Redesigning a nanobody against a Curtobacterium helix-turn-helix protein

The target is a helix-turn-helix domain-containing protein from Curtobacterium: MTVDAPMKTELPSPRLRRLLTLAETADALRKNESQLRWMIQQKTAPPHAKVGGRIYFDADLLAAWLDEQFEASA

The starting nanobody, numbered sequentially along its chain, is: QVQLVESGGGLVQAGGSLRLSCAASGYTDSIDMYGWFRQAPGKEREGVAAMDVRTGEPLYADSVKGRFTISRDKGKNTVYLQMDSLKPEDTATYYCAADDRDSRTGKFDHWGQGTQVTVSS

Structure prediction before any mutation:
């Protein structure tokens, strides 16, 4: 949704990783958080790490993981 | 905190059935999921089934789909695992577990003591 204030379209300065939360990743996969937590337990989830007591996904690794899923179905 | 106590384990012939129960007590308000796990000697513990507390959605490992059914009785605060068509490879200690959203680990944080299931061939 567009707001009255100018939208900032610039990406953040380059960094080593862009992190996604459990909720953001579940939404990106069209799943709820329980389903993604179950995928983690079953060892079928995208690459993730516990950082500061919370689970995060690396955006670039998630994208690569998705590419692999689409290739595997070919 | 939450306490989980399993029961219903035992010795059964291959092809048989068992129903495991997990009584949950204590503070359960923050529990997002209940689950059943198992560990056979010399193997890593594996998730068998889980249930989303809010929606009631069941989730299963591929190895047990169609044979095991997770269910929950809100009134008794009890989670069940109906195990049918049992195989020798189902032999393990079965644990009830809970995923507490306040921990934010993405893993199950509360565990019962376990109940033994032995399936003879």
């Amino acid at each position: 949704m567009t707001v009255d204030a100018p939208m900032k379209t610039e990406l953040p300065s380059p960094r080593l990783r862009r992190l996604l939360t459990l909720a953001e990743t579940a939404d990106a996969l069209r799943k709820n958080e329980s389903q993604l937590r179950w995928m983690i337990q079953q060892k079928t989830a995208p690459p993730h790490a516990k950082v500061g007591g919370r689970i995060y996904f690396d955006a670039d690794l998630l994208a690569a993981w998705l590419d692999e899923q689409f290739e595997a179905s070919a | 905190q939450v306490q989980l106590v399993e029961s219903g384990g035992g010795l059964v012939q291959a092809g048989g059935s068992l129903r495991l129960s997990c009584a949950a007590s204590g503070y359960t308000d923050s529990i997002d999921m209940y689950g059943w796990f198992r560990q056979a000697p010399g193997k890593e513990r594996e998730g068998v089934a889980a249930m989303d507390v809010r929606t009631g959605e069941p989730l299963y490992a591929d190895s047990v789909k169609g044979r095991f059914t997770i269910s929950r009785d809100k009134g008794k605060n009890t989670v069940y695992l109906q195990m049918d068509s049992l195989k020798p490879e189902d032999t393990a200690t079965y644990y009830c577990a809970a995923d507490d959203r306040d921990s934010r680990t993405g893993k199950f944080d509360h565990w019962g003591q376990g109940t033994q299931v032995t399936v003879s061939s």

All structures and changes in binding described here are computed predictions, not measurements.

The first variant makes the substitution Arg104→His in the nanobody's CDR3 loop, where the arginine sits close to another positive charge, the target's Arg54. Predicted binding is about the same, so the starting design remains the incumbent, the best design so far. The histidine rests against Arg54 and forms a backbone-to-backbone hydrogen bond with the target's Ile55. Easing the charge repulsion is apparently not enough by itself.

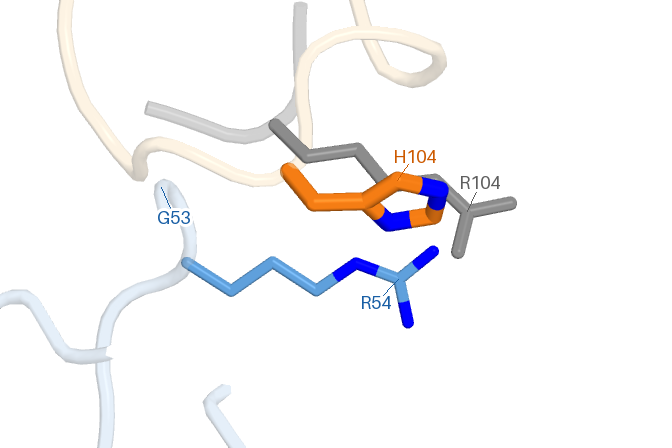
Arg104→His beside the target's Gly53 and Arg54, with the old side chain in gray, the new one in orange and target residues in blue. Here and below, any dashes link polar atoms that lie close in one sampled model; the discussion ignores those that don't recur across predictions.

Next, Asp32→Gly in CDR1 is paired with Glu57→Ile in CDR2. Asp32 forms a salt bridge with the target's Arg37, while Glu57 hydrogen-bonds to the target's Asn32 and Gln35. The pair brings no clear predicted gain or loss, and the incumbent stays. Gly32 has no lasting contact and Ile57 only grazes Asn32, though the nanobody's Ser103 picks up a backbone hydrogen bond to Arg37. Either the lost polar contacts are worth little, or the new bond offsets them.

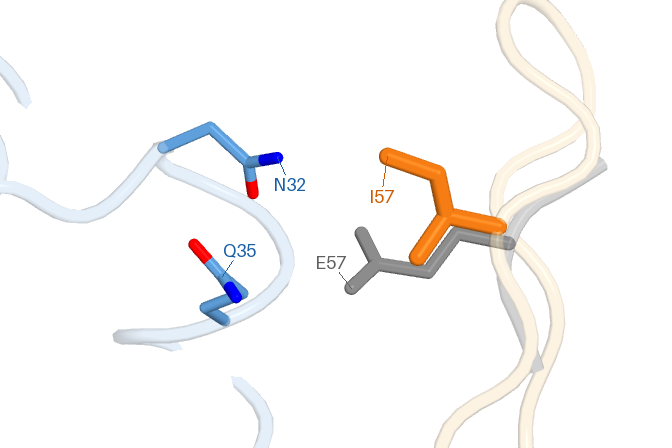
Glu57→Ile with the target's Asn32 and Gln35.

Arg104→Glu returns to the CDR3 arginine that faces the target's Arg54. This variant is predicted to improve binding and becomes the incumbent. Glu104 lies against Arg54, forms a salt bridge with it and makes the backbone hydrogen bond to the target's Ile55. Histidine made that backbone bond too, so the likelier source of the gain is a side chain that pairs well with arginine in place of one that repels it.

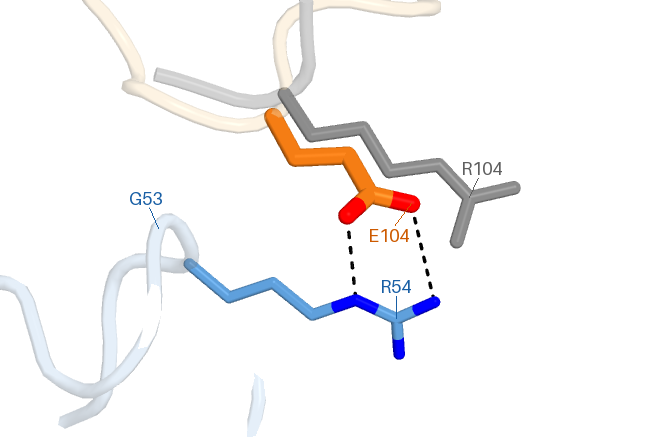
Arg104→Glu with the target's Gly53 and Arg54.

With Glu104 in place, Asp99→Tyr and Lys107→Glu are tried together in CDR3. Asp99 has a salt bridge to the target's Arg37, and Lys107 just brushes the target's Gln41. The result is a better predicted binder, and both substitutions are carried forward. Tyr99 lies along Arg37 and hydrogen-bonds to it, while Glu107 forms a salt bridge with the target's Lys50. An aromatic ring offers arginine a broad surface, and an acid complements lysine, so either substitution could be responsible.

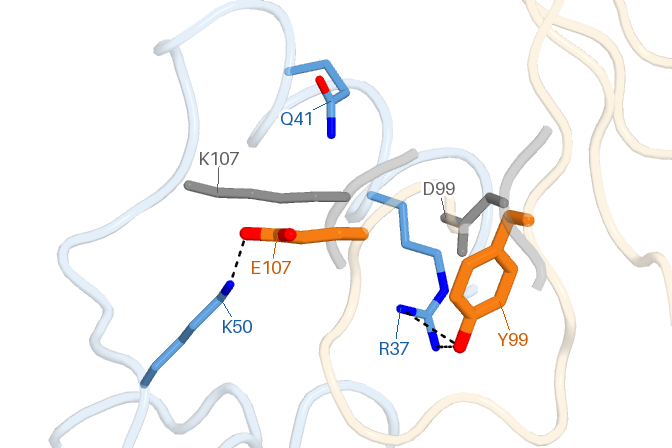
Asp99→Tyr and Lys107→Glu among the target's Arg37, Gln41 and Lys50.

Tyr99→Asn and Glu107→Asp shorten the same two side chains, which now meet the target's Arg37 and Lys50. Predicted binding holds roughly level, and the incumbent is kept. Asn99 still touches Arg37, and Asp107 keeps the Lys50 salt bridge while adding a backbone hydrogen bond to Arg37. Other contacts shift, with the nanobody's Met33 reaching the target's Trp38 and its Glu57 losing the bond to Asn32. Charge may matter more than length at position 107.

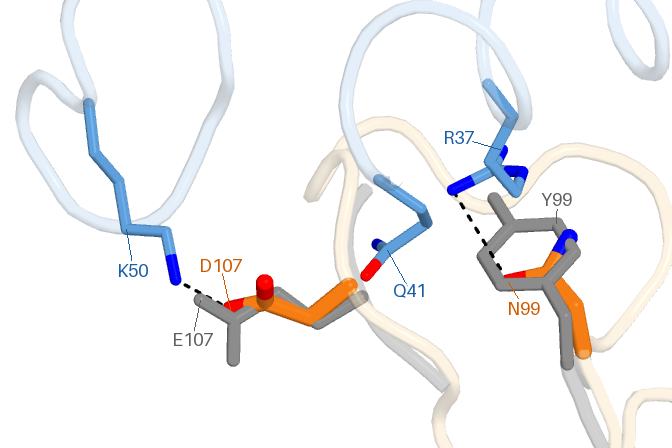
Tyr99→Asn and Glu107→Asp among the target's Arg37, Gln41 and Lys50.

In CDR2, Asp52→Ala replaces a residue that sits against the target's Ser34 and hydrogen-bonds to it. The substitution is predicted to impair binding and is dropped. Alanine hardly reaches Ser34, and the nanobody's Glu104 also loses its salt bridge to Arg54. A methyl group cannot accept a hydrogen bond from serine, which plausibly explains at least part of the loss.

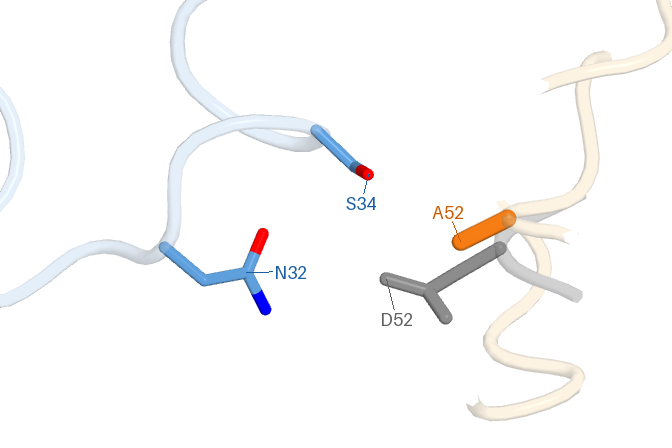
Asp52→Ala near the target's Asn32 and Ser34.

Another variant combines Glu57→Ser in CDR2 with Tyr99→Gln in CDR3. On the target, the glutamate bonds to Asn32 and Gln35, and the tyrosine to Arg37. This is a poorer predicted binder, so neither is kept. Ser57 makes no stable contact, while Gln99 still touches and hydrogen-bonds to Arg37. The nanobody's Met33 slips off Arg37, although CDR3 gains backbone hydrogen bonds. Both positions were changed in earlier pairs without a net cost, so the contacts do not single out a cause.

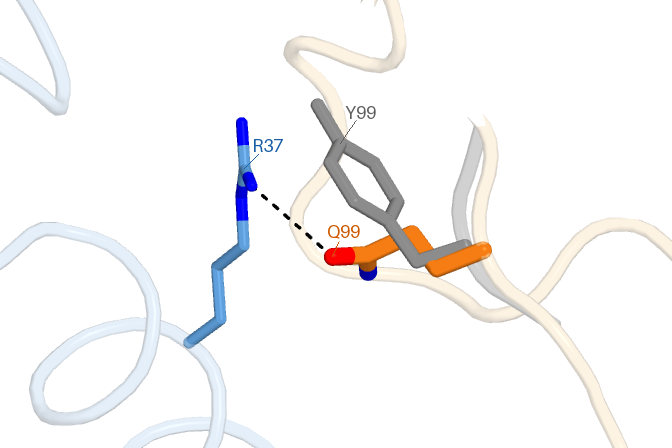
Tyr99→Gln next to the target's Arg37.

Met33→Phe changes a CDR1 residue that lies across Ser34 and Arg37 on a target helix. A predicted loss follows, and methionine stays. Phenylalanine keeps the contact with Ser34 but not with Arg37, perhaps because a rigid ring cannot follow the helix surface as a flexible chain can.

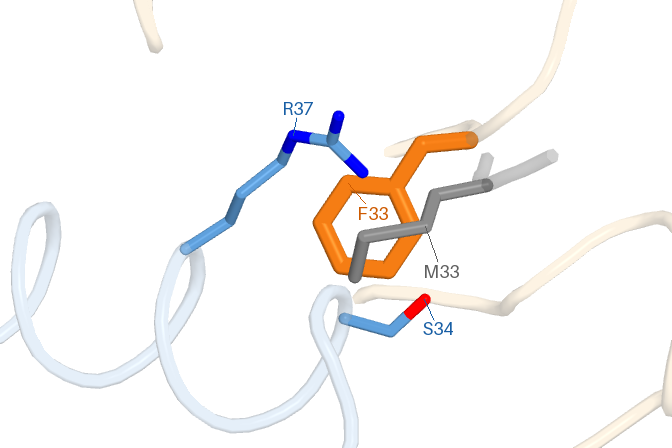
Met33→Phe with the target's Ser34 and Arg37.

Leu59→Val alters a CDR2 residue nestled against the target's Ser34, Gln35 and Trp38. The predicted loss is large, and the incumbent stands. The variant cannot be placed reliably on the target, so there are no new contacts to read. Valine is shorter and branches closer to the backbone, and it may fail to fill the space that leucine occupies.

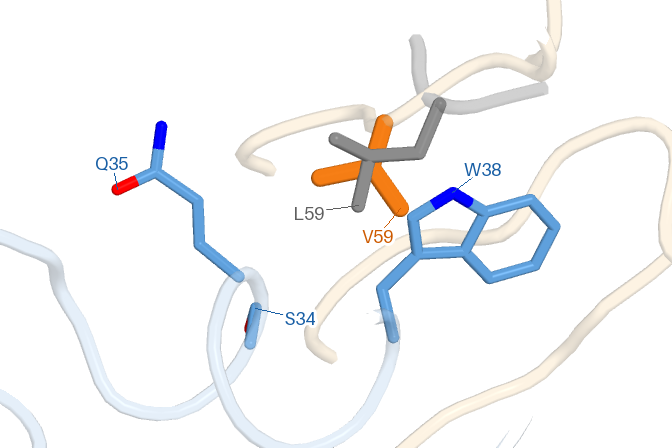
Leu59→Val with the target's Ser34, Gln35 and Trp38.

Back in CDR3, Glu104→Leu comes with Phe108→Thr. Glu104 holds the salt bridge to the target's Arg54, and Phe108 leans on the target's Gln41. Together they are predicted to impair binding, and both are set aside. Leu104 touches Arg54 and bonds through its backbone to the target's Ile55, but offers no polar side chain, while Thr108 scarcely meets Gln41. At the target's Arg37, a salt bridge from Asp32 appears and the hydrogen bond from Tyr99 goes. The cost could come from the missing acid, the missing ring or both.

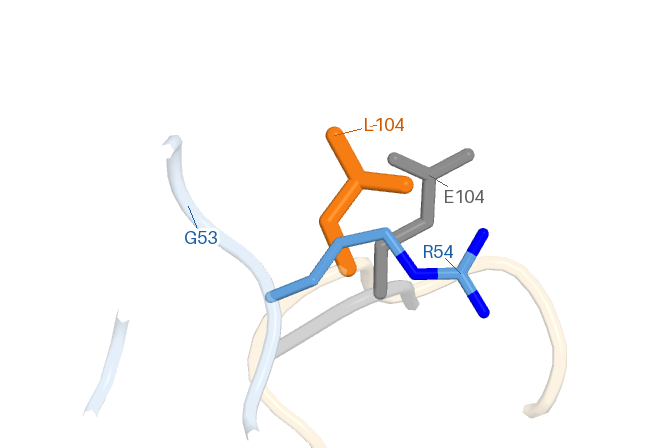
Glu104→Leu beside the target's Gly53 and Arg54.

Ala50→Val and Asp52→Leu both fall in CDR2, where Ala50 touches the target's Trp38 and Asp52 hydrogen-bonds to its Ser34. The variant is a far poorer predicted binder and is discarded. The new side chains touch the same partners, but the bond to Ser34 is gone. The nanobody's Tyr60 also loses its backbone hydrogen bond to Trp38, and its Glu57 loses contacts with Asn32 and Gln35. Extra bulk may be prying this strand from the helix, though the two substitutions cannot be separated.

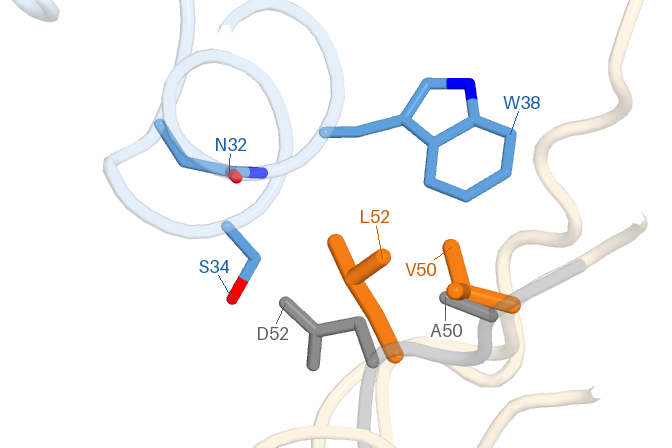
Ala50→Val and Asp52→Leu with the target's Asn32, Ser34 and Trp38.

Glu104→Gln swaps the CDR3 acid that pairs with the target's Arg54 for a neutral amide of similar shape. Predicted binding is essentially unchanged, and glutamate stays. Gln104 hydrogen-bonds to Arg54, so a full salt bridge seems unnecessary. What glutamate and glutamine share, and arginine, histidine and leucine lack, is a side-chain oxygen able to accept a hydrogen bond.

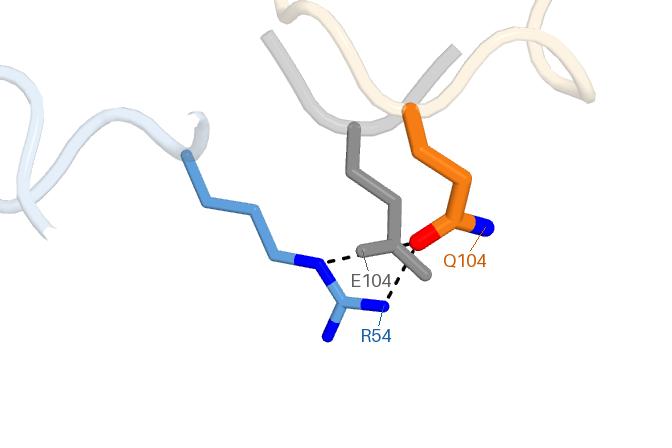
Glu104→Gln facing the target's Arg54.

One position along in CDR3, Ser103→Asn replaces a residue with no consistent target contact. It yields a predicted gain and joins the incumbent. Asn103 has no consistent contact either, but elsewhere the nanobody's Asp32 gains a salt bridge to Arg37, and its Glu104 and Gly106 gain backbone hydrogen bonds to Ile55 and Gln41. Its Glu57 and Tyr99 lose hydrogen bonds to Asn32 and Arg37. Asparagine may favor a useful loop shape, but the same gains appear in variants that fare no better, so the contacts leave the reason open.

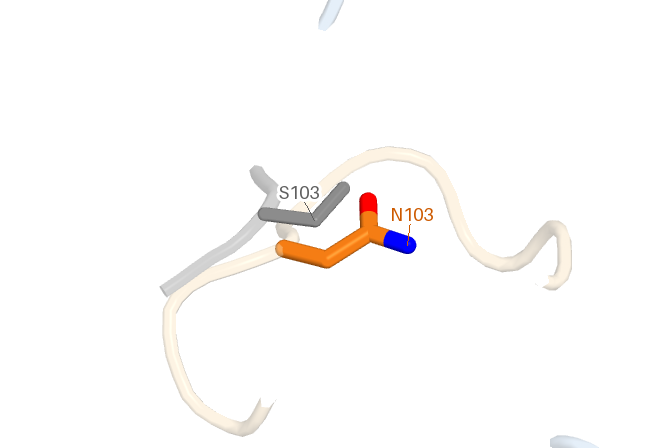
Ser103→Asn, with no target residue close enough to be drawn.

Leu59→Ile moves a branch in the CDR2 side chain that rests on the target's Gln35 and Trp38. This is predicted to impair binding severely, and leucine is retained. Isoleucine touches both residues, yet the backbone hydrogen bonds from the nanobody's Tyr60 to Trp38 and from its Gly106 to Gln41 disappear. Its Glu57 trades close contact with Gln35 for a bond to Asn32. Like valine, isoleucine branches next to the backbone, which suggests that this site depends on shape as well as hydrophobicity.

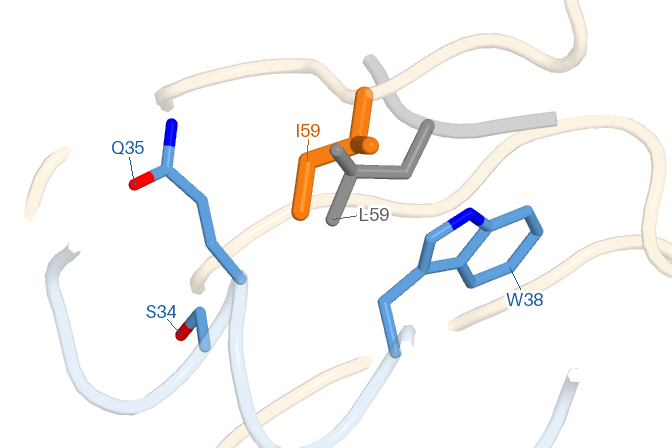
Leu59→Ile with the target's Ser34, Gln35 and Trp38.

Asp32→Thr in CDR1 is then combined with Leu59→Arg in CDR2. The aspartate pairs with the target's Arg37, and the leucine covers its Gln35 and Trp38. The outcome is a large predicted loss, and neither is adopted. No trustworthy arrangement of the complex emerges. A long, charged side chain at position 59 is the likelier cause, given the valine and isoleucine results, but Thr32 may contribute.

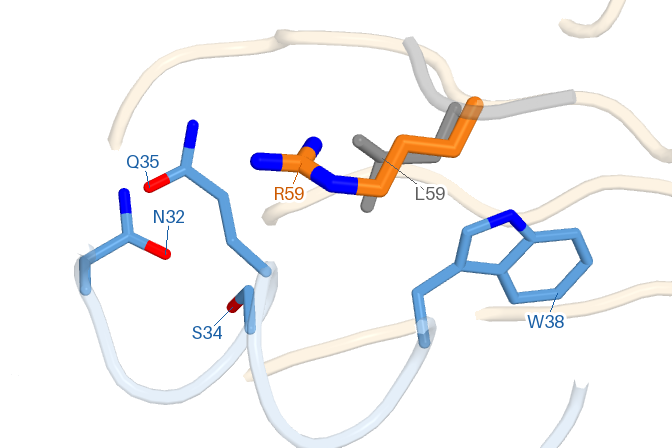
Leu59→Arg among the target's Asn32, Ser34, Gln35 and Trp38.

Met33→Thr puts a small polar residue in CDR1, where methionine spans the target's Ser34 and Arg37. It makes a much poorer predicted binder, leaving the incumbent in place. Thr33 hydrogen-bonds to Ser34 but no longer reaches Arg37, while the nanobody's Leu59 gains contact with Ser34 and its Tyr99 regains a bond to Arg37. As with phenylalanine, the loss may reflect a side chain that cannot cover both helix residues.

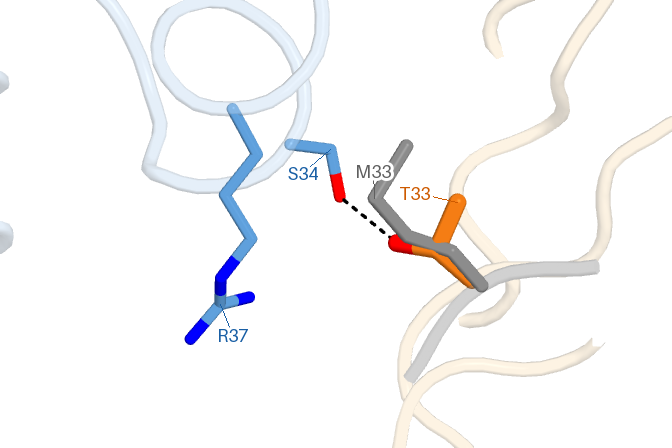
Met33→Thr with the target's Ser34 and Arg37.

The best design overall carries Asp99→Tyr, Ser103→Asn, Arg104→Glu and Lys107→Glu, all in CDR3. It is a far better predicted binder than the starting nanobody, and its interface is modelled with confidence.

Its sequence is: QVQLVESGGGLVQAGGSLRLSCAASGYTDSIDMYGWFRQAPGKEREGVAAMDVRTGEPLYADSVKGRFTISRDKGKNTVYLQMDSLKPEDTATYYCAAYDRDNETGEFDHWGQGTQVTVSS

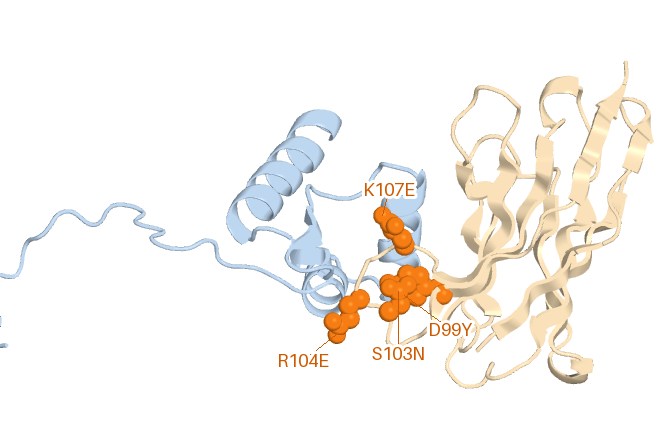
The final complex, with the target in pale blue, the nanobody in pale orange and the side chains that differ from the start as orange spheres.

Against the target helix bearing Ser34, Gln35, Arg37 and Trp38, the predictions favor a close fit of shapes. On the nanobody, that means leucine at 59, flexible methionine at 33 and a hydrogen-bond acceptor such as aspartate at 52. A small residue at 50 and the backbone bond from Tyr60 to the target's Trp38 probably belong to the same fit. The nanobody's Asp32 and Glu57 look more negotiable, while its Phe108, against the target's Gln41, is worth keeping on the evidence of a paired substitution.

Toward the target's basic residues, the predictions favor an acid or amide at nanobody position 104 for Arg54. They also favor an acid at 107 for Lys50 together with tyrosine or asparagine at 99 for Arg37. Asparagine at 103 appears to help indirectly. The things to avoid are positive charge facing Arg54 and probably Lys50, early branching at 59, a ring or a short side chain at 33, and added hydrophobic bulk at 50 and 52 together.